# A nanobody against a redoxin domain, mutation by mutation

The target is a redoxin domain-containing protein from an unclassified Oscillochloris, possibly a single domain of the full protein: MERKLNTTRPRLSVGNVVPNFTLKDLNDEPISRGAYRVLRHLVLVLLPNISAATQTYIEELRDSYATIHAAEGEVLVLIGEPVAQAAEVYAELDTPFHILIDSEKAVSAKFLPEGAGYGIFILDRYGALHAQWVLSAPPFPPVEDVVEWIEAIDNQCTL

The starting binder is a nanobody (VHH): EVQLVESGGGLVQAGGSLRLSCAASGFTISNQLAYWYRQAPGKEREWVAAINRFEDTRYADSVKGRFTISRDNSKNTVYLQMNSLKPEDTAVYYCNVEDVLEDDEYQNYWGQGTQVTVSS

This is the structural model for those sequences.
């Protein structure tokens, strides 16, 4: 059975370099999108809060991380709610990637139009946007589609 | 004042090894992107290796498996371990550090270079 996504009109254009940002992870460590430049393709996952659906998606990303990382990708998850609310749940998940706190949603506003709460963005190692899903609600694209995009970009972006 | 100083170059026979160092002063290298480049006589400067603050590394195909980039943040220094050296590795090697400033700006610093000569 095919799954229909609740897509909305995106703010960002494929082919353009996306905005940089620095946010703190769950351990109060500042993490910058730009710190991966030249080294890693990126999967950026923007979520407005913790829910059963978002927790499930983070678990699926965790389970596919080795494949993403082998294709020279990295994952960053941005959560739009306070650290205390996110930290307890995500500490139990033990993810190999950073979960960043955007509780004022200032960074999410650069990526998402008003009315969209969710986004998945596929960037090459130079920060250019190759694919995006801008969503008003779950469900999310299968993580296999995200993996396929990272693998496709890596095969095309040999120096 | 910001300085990058490379050292460890020299003359070595083919198959030999050298370890290059790039010591930074005037800023902290620990959060920065660092690169090695090289330039052979009459050739354009070419990228060799990169490392980020998370220890991700990437290499040019010509050196992959033979060279290793690393850093020691306690010494504010980036290294290039070069093994199984070939005459075609002969070049001046340059350290380059990219500081990501706030507001999406970048500042690049370059060393003066260190000569590596590989004899057959």
């Amino acid at each position: 059975m095919e799954r229909k996504l609740n897509t909305t009109r995106p703010r960002l254009s494929v082919g353009n370099v996306v905005p940089n940002f620095t946010l703190k992870d769950l351990n109060d460590e500042p993490i910058s999108r730009g710190a991966y430049r030249v080294l890693r393709h990126l999967v950026l996952v923007l979520l407005p809060n913790i829910s059963a659906a978002t927790q499930t998606y983070i678990e699926e990303l965790r389970d596919s991380y080795a494949t993403i990382h082998a294709a020279e990708g990295e994952v960053l998850v941005l959560i739009g709610e306070p650290v205390a609310q996110a930290a307890e749940v995500y500490a139990e998940l033990d993810t190999p990637f950073h979960i960043l706190i955007d509780s004022e949603k200032a960074v999410s506003a650069k990526f998402l139009p008003e009315g969209a709460g969710y986004g998945i963005f596929i960037l090459d190692r130079y920060g250019a946007l190759h694919a995006q899903w801008v969503l008003s609600a779950p469900p999310f694209p299968p993580v296999e589609d995200v993996v396929e995009w990272i693998e496709a970009i890596d095969n095309q972006c040999t120096l | 004042e910001v300085q990058l100083v490379e050292s460890g170059g020299g003359l070595v026979q083919a198959g030999g090894s050298l370890r290059l160092s790039c010591a930074a002063s005037g800023f902290t290298i620990s959060n920065q992107l660092a690169y090695w480049y090289r330039q052979a006589p009459g050739k354009e400067r070419e990228w060799v290796a990169a490392i980020n603050r998370f220890e991700d590394t990437r290499y040019a195909d010509s050196v992959k498996g033979r060279f290793t980039i690393s850093r020691d943040n306690s010494k504010n220094t980036v290294y290039l371990q070069m093994n199984s050296l070939k005459p075609e590795d002969t070049a001046v090697y340059y350290c380059n550090v990219e500081d990501v400033l706030e507001d999406d700006e970048y500042q690049n610093y370059w060393g003066q270079g260190t000569q590596v000569t590989v004899s057959s």

All structures and binding outcomes here are computational predictions, and none has been measured in an assay. Residues are numbered sequentially along each chain, without an antibody numbering scheme.

The site centres on target residues 29 to 40, where a short strand (E29, P30, I31) leads into a loop. That loop mixes nonpolar surface (A35, Y36, V38, L39) with arginines (R33, R37, R40). Target N20 and R125 flank it.

The nanobody starts out leaning on CDR2. Its N52, R53 and R58 hydrogen-bond to the target backbone, F54 lies against target I31, A35 and Y36, and D56 pairs with target R40. From CDR1, Y35 touches target V38, and from CDR3, E98 pairs with target R37. Each design is built from, and compared with, the best one so far, which I call the template.

## CDR2 and its neighbours in CDR1

The first design, I51→P, scores far below the template. Binder I51 in CDR2 has no steady contact with the target, yet with proline there the nanobody has no reliable placement. Proline removes a backbone NH and restricts the chain, so it may distort the segment that presents binder N52 and F54.

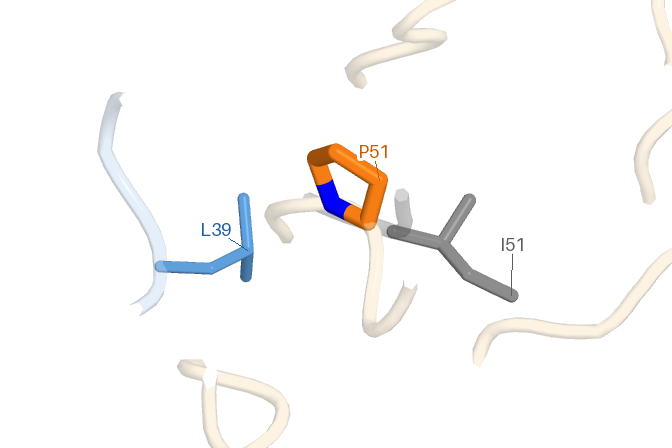
I51→P near target L39, with the old side chain in gray, the new one in orange and the target's residues in blue. Each close-up shows one of several predicted models, with close polar atoms joined by dashes; a bond that most other predictions lack is treated as absent in the text.

For Y35→R + I51→M + R53→W + R58→I, the predicted effect is strongly negative. In the template, binder Y35 rests on target V38, R53 forms a salt bridge with target E29, and R58 hydrogen-bonds to the backbone of target V38. All those side chains change at once and no convincing complex emerges, so the blame cannot be assigned to any one mutation.

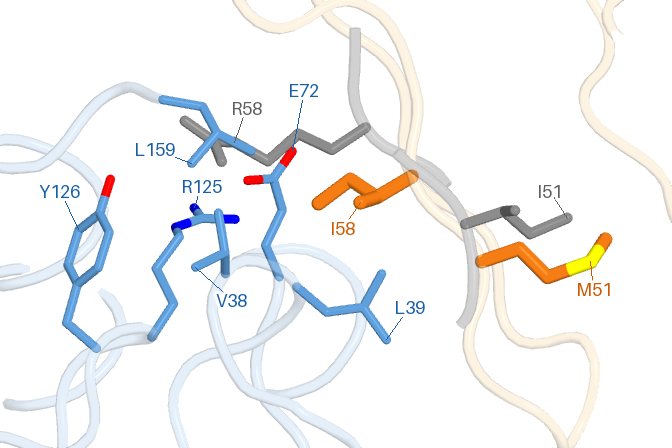
R58→I and I51→M, shown with target residues including V38, L39 and R125.

With D56→E in CDR2, the design is expected to be a stronger binder, and it becomes the template. The longer acid keeps the salt bridge to target R40, though it leaves target L39 and sits near the like-charged E74. Elsewhere, binder A50 gains contact with target V38 and binder R58 with target L39. Target N20 loses its hydrogen bond with binder D104 and gains one with the backbone of binder V100. The benefit may come from this wider resettling.

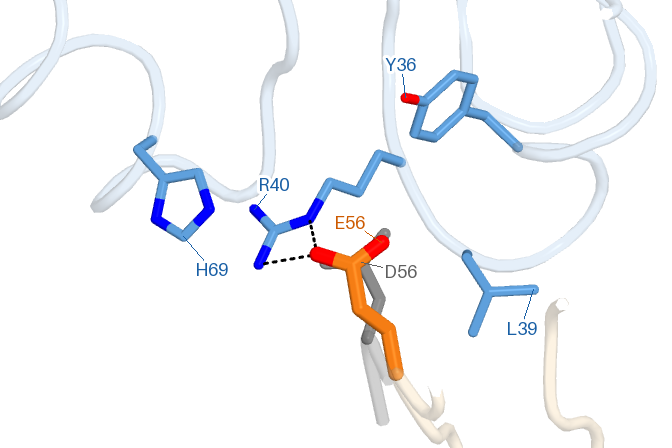
D56→E beside target Y36, L39, R40 and H69.

L33→D in CDR1 lands far below the template. Binder L33 lies against target R37, so an acid might look like a natural partner, but the modelled complex becomes uncertain. A likely reason is that this spot needs nonpolar contact, and a short carboxylate pays to shed its water without reaching the arginine's charged tip.

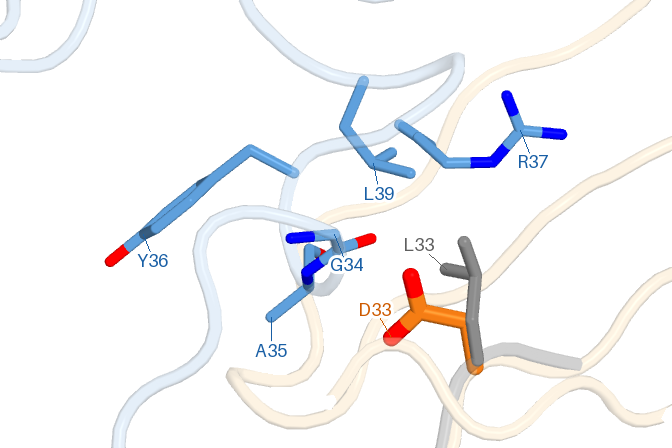
L33→D facing target G34, A35, Y36, R37 and L39.

## CDR3 and the edges of the site

The combination L33→V + R53→Q + D104→G + Y106→F has a positive predicted effect, and all four mutations are carried forward. Binder V33 touches target A35, where leucine touches R37. Binder Q53 keeps the hydrogen bond to the backbone of target P30 but gives up the salt bridge to E29.

In CDR3, G104 loses the aspartate's salt bridge to target K110. Binder F106 stays on target N20, without the tyrosine's contacts to target R33, G34 and R37. Meanwhile, binder Y35 gains a hydrogen bond to the backbone of target R37. Smaller side chains may let the central loop seat better, but the contacts do not clearly explain the gain, and no single mutation can be credited.

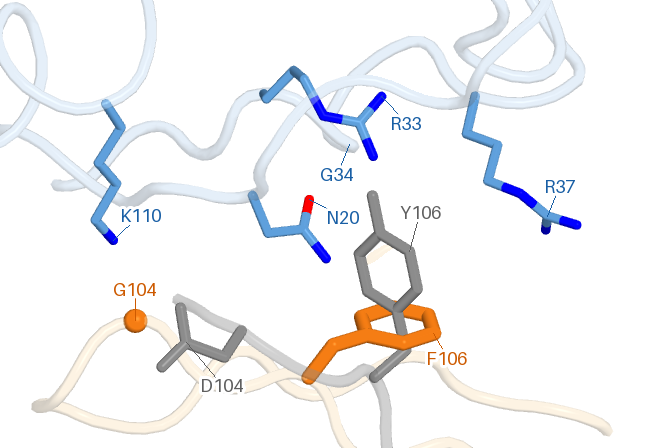
Y106→F and D104→G with target N20, R33, G34, R37 and K110.

The reversion F106→Y scores about level with the template, so F106 stays. Phenylalanine rests against target N20, whereas tyrosine only grazes it. The hydroxyl appears to matter little here, which suggests that its removal is not the main source of the previous gain.

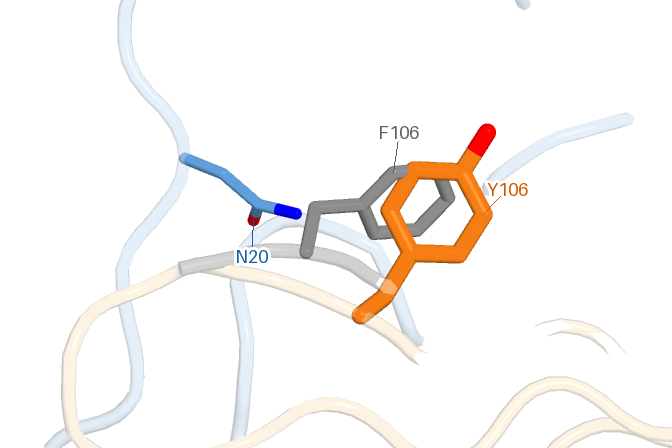
F106→Y next to target N20.

## Position 58 and the CDR1–CDR2 face

R58→P is expected to give a much weaker binder. At the end of CDR2, R58 hydrogen-bonds to the backbone of target V38 and lies against target L39 and R125, despite sharing the latter's charge. With proline, no dependable binding mode is found. Both the lost side chain and a strained backbone could contribute.

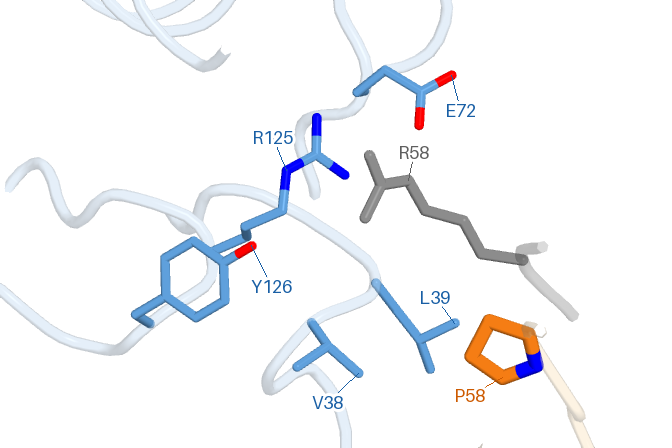
R58→P among target V38, L39, E72, R125 and Y126.

Restoring two starting residues with V33→L + Q53→R scores below the template. Binder L33 still touches target A35, and R53 regains the salt bridge to target E29 while keeping its bond to P30. Binder R58 even adds a salt bridge to target E72. However, binder Y35 loses its hydrogen bond to the backbone of target R37. Close seating on the loop may be worth more than extra charge pairs, though the two mutations are not separated here.

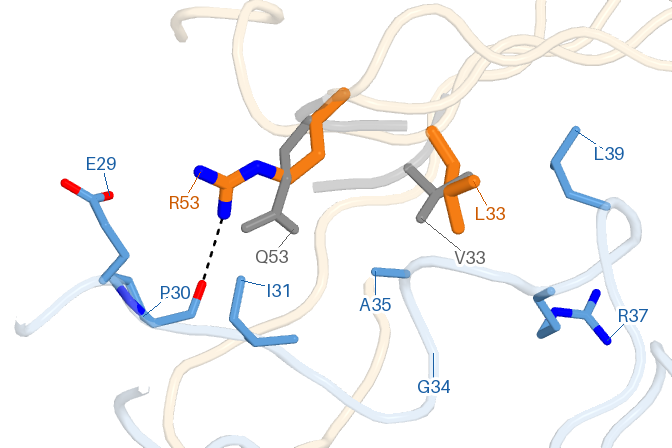
V33→L and Q53→R with target residues including E29, P30, A35 and R37.

The predicted effect of Y35→R + R58→H is large and negative. Binder Y35 and R58 hold the backbone of target R37 and V38, respectively, and without them the nanobody's position is uncertain. Histidine has less reach than arginine, and the new R35 brings positive charge toward an arginine-rich loop. Either could be responsible.

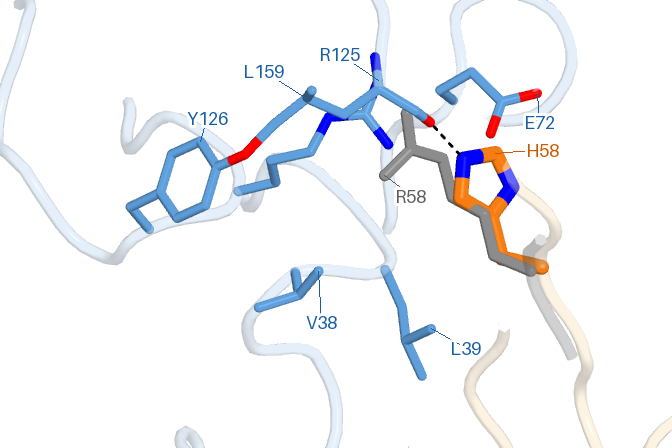
R58→H near target V38, L39, E72 and R125.

On its own, R58→L also scores far below the template. Leucine could in principle cover target L39, but its side chain cannot hydrogen-bond to the backbone of V38, and no well-defined complex results. Nonpolar bulk alone seems insufficient here.

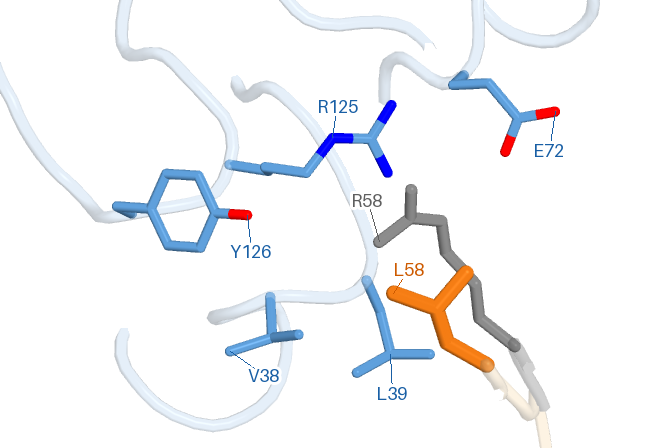
R58→L with target V38, L39, E72, R125 and Y126.

With R58→K, the expectation is again a much weaker binder. Lysine keeps the charge and much of the length, yet the design has no trustworthy placement. Taken with proline and leucine, this points to arginine's flat guanidinium group, which can donate hydrogen bonds to a backbone and also stack against another arginine such as target R125.

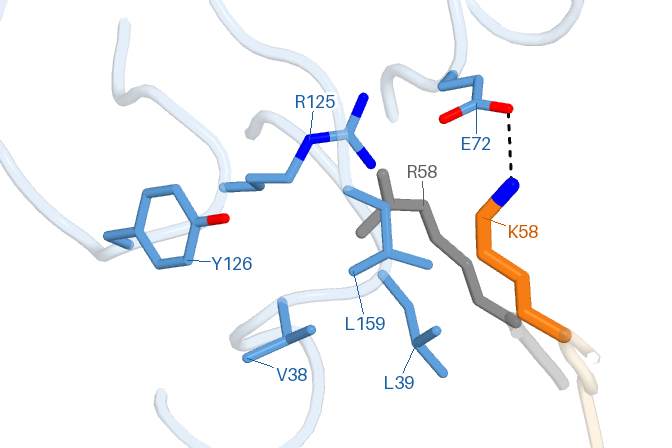
R58→K alongside target V38, L39, R125 and Y126.

## The rim around target P30 and N20

N31→Y + E56→D scores above the template and replaces it. In CDR1, N31 only brushes target P30, whereas Y31 packs against it and hydrogen-bonds to target E29. Aromatic rings often sit well on proline. Binder D56 keeps the salt bridge to target R40 and adds packing against it. Tyrosine is a plausible source of the gain, since glutamate is favored over aspartate in the earlier comparison, but it is not tested alone.

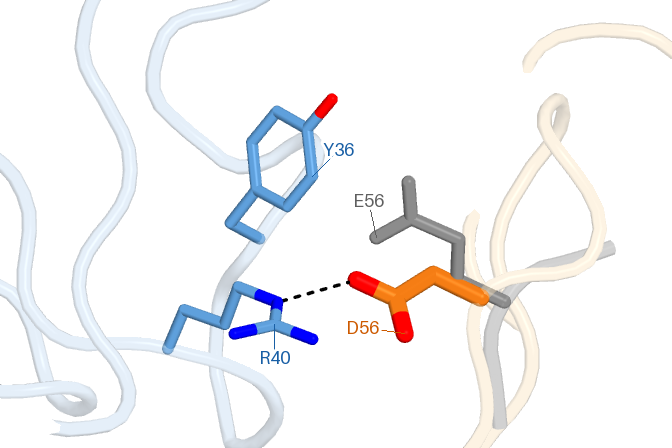
E56→D beside target Y36 and R40.

For V100→P in CDR3, the predicted effect is positive, and the proline is kept. Valine touches target S32, while proline sits against target N20. The backbones of binder L101 and E105 now hydrogen-bond to N20 as well, and binder F106 gains contact with target R37. Proline probably helps hold CDR3 in a shape that offers its main chain to the target.

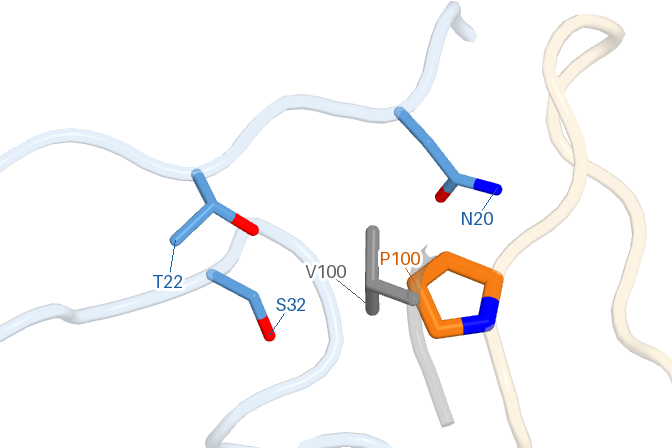
V100→P near target N20, T22 and S32.

## The CDR2 turn and the CDR3 tip

D56→A falls far below the template. Alanine removes the carboxylate that pairs with target R40, and the complex is no longer predicted with confidence. Both aspartate and glutamate support that salt bridge, so the charge appears to matter more than the exact length.

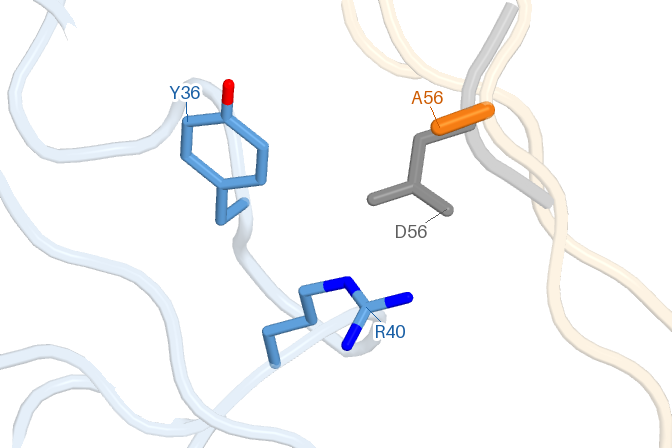
D56→A opposite target Y36 and R40.

The design with N52→D is expected to be a far weaker binder. Binder N52 hydrogen-bonds to the backbone of target A35 and rests on target L39. Aspartate has nearly the same shape but yields no settled binding mode. It cannot donate a hydrogen bond to a backbone carbonyl, and it puts a charge beside nonpolar surface, either of which could explain the result.

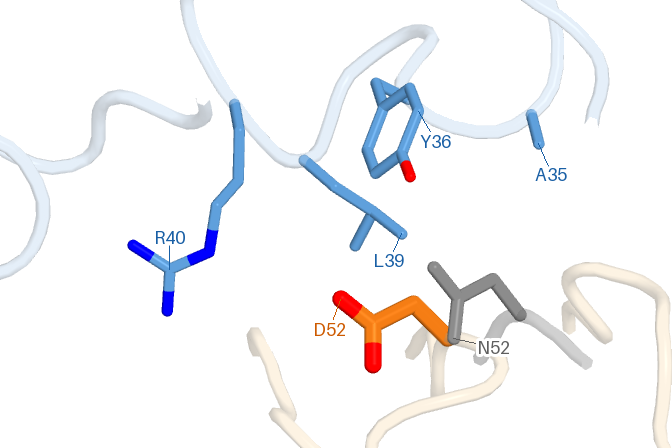
N52→D with target A35, Y36, L39 and R40.

Q53→R + G104→D has a strongly negative predicted effect. Binder R53 again pairs with target E29, while binder Y31 loses its hydrogen bond to that residue, which suggests competition. In CDR3, the backbone bond from G104 to target R33 gives way to D104 contacts with target P19 and N20. Binder P100 and E105 lose their hold on N20, although binder D103 gains a salt bridge to target K110. Either mutation may be disturbing an arrangement that already fits.

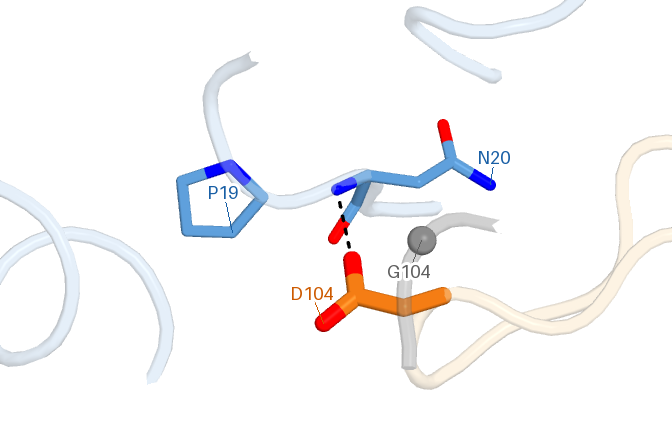
G104→D next to target P19 and N20.

F54→H scores far below the template. Binder F54 sits against target I31, Y36 and H98. Histidine keeps the contacts with Y36 and H98 but loses I31, and binder Y31 also loses its bond to target E29. The smaller, more polar ring is probably a poor match for this largely nonpolar patch.

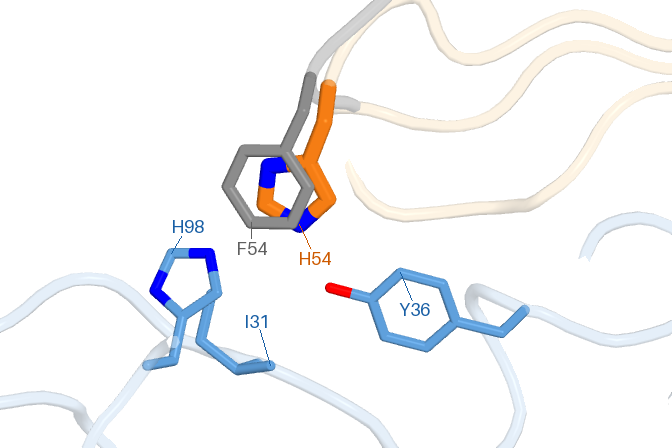
F54→H against target I31, Y36 and H98.

## The whole interface

The best design is the template produced by V100→P, and it is expected to be a much stronger binder than the starting nanobody, with a confidently modelled interface. It carries N31→Y + L33→V + R53→Q + V100→P + D104→G + Y106→F, with position 56 back at aspartate.

Its sequence is: EVQLVESGGGLVQAGGSLRLSCAASGFTISYQVAYWYRQAPGKEREWVAAINQFEDTRYADSVKGRFTISRDNSKNTVYLQMNSLKPEDTAVYYCNVEDPLEDGEFQNYWGQGTQVTVSS

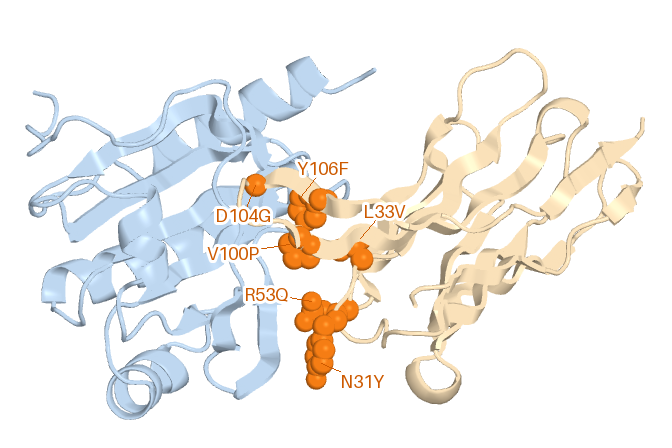
The whole final complex, with the target in pale blue, the binder in pale orange and the side chains that differ from the start as orange spheres.

The predictions favor a binder that grips the backbone of the target's central loop and covers the nonpolar surface around it. CDR2 carries much of that interface. It needs a neutral amide at 52 for the backbone of target A35, a nonpolar aromatic ring at 54 for target I31 and Y36, an acid at 56 for target R40, and specifically arginine at 58 for the backbone of target V38.

Around that core, the favored binder keeps Y35 on target R37 and V38, with E98 paired to target R37, and benefits from proline at 100 beside target N20. It also has tyrosine at 31, a small hydrophobe at 33, glutamine at 53 and glycine at 104, though these four are supported only in combinations. Phenylalanine and tyrosine do about equally well at 106 where they are compared.

The predictions argue against proline at binder positions 51 and 58, aspartate at 33 or 52, and alanine at 56. They also caution against trusting similar-looking swaps in CDR2, such as lysine at 58 or histidine at 54, and against adding salt bridges at the rim at the cost of existing backbone hydrogen bonds.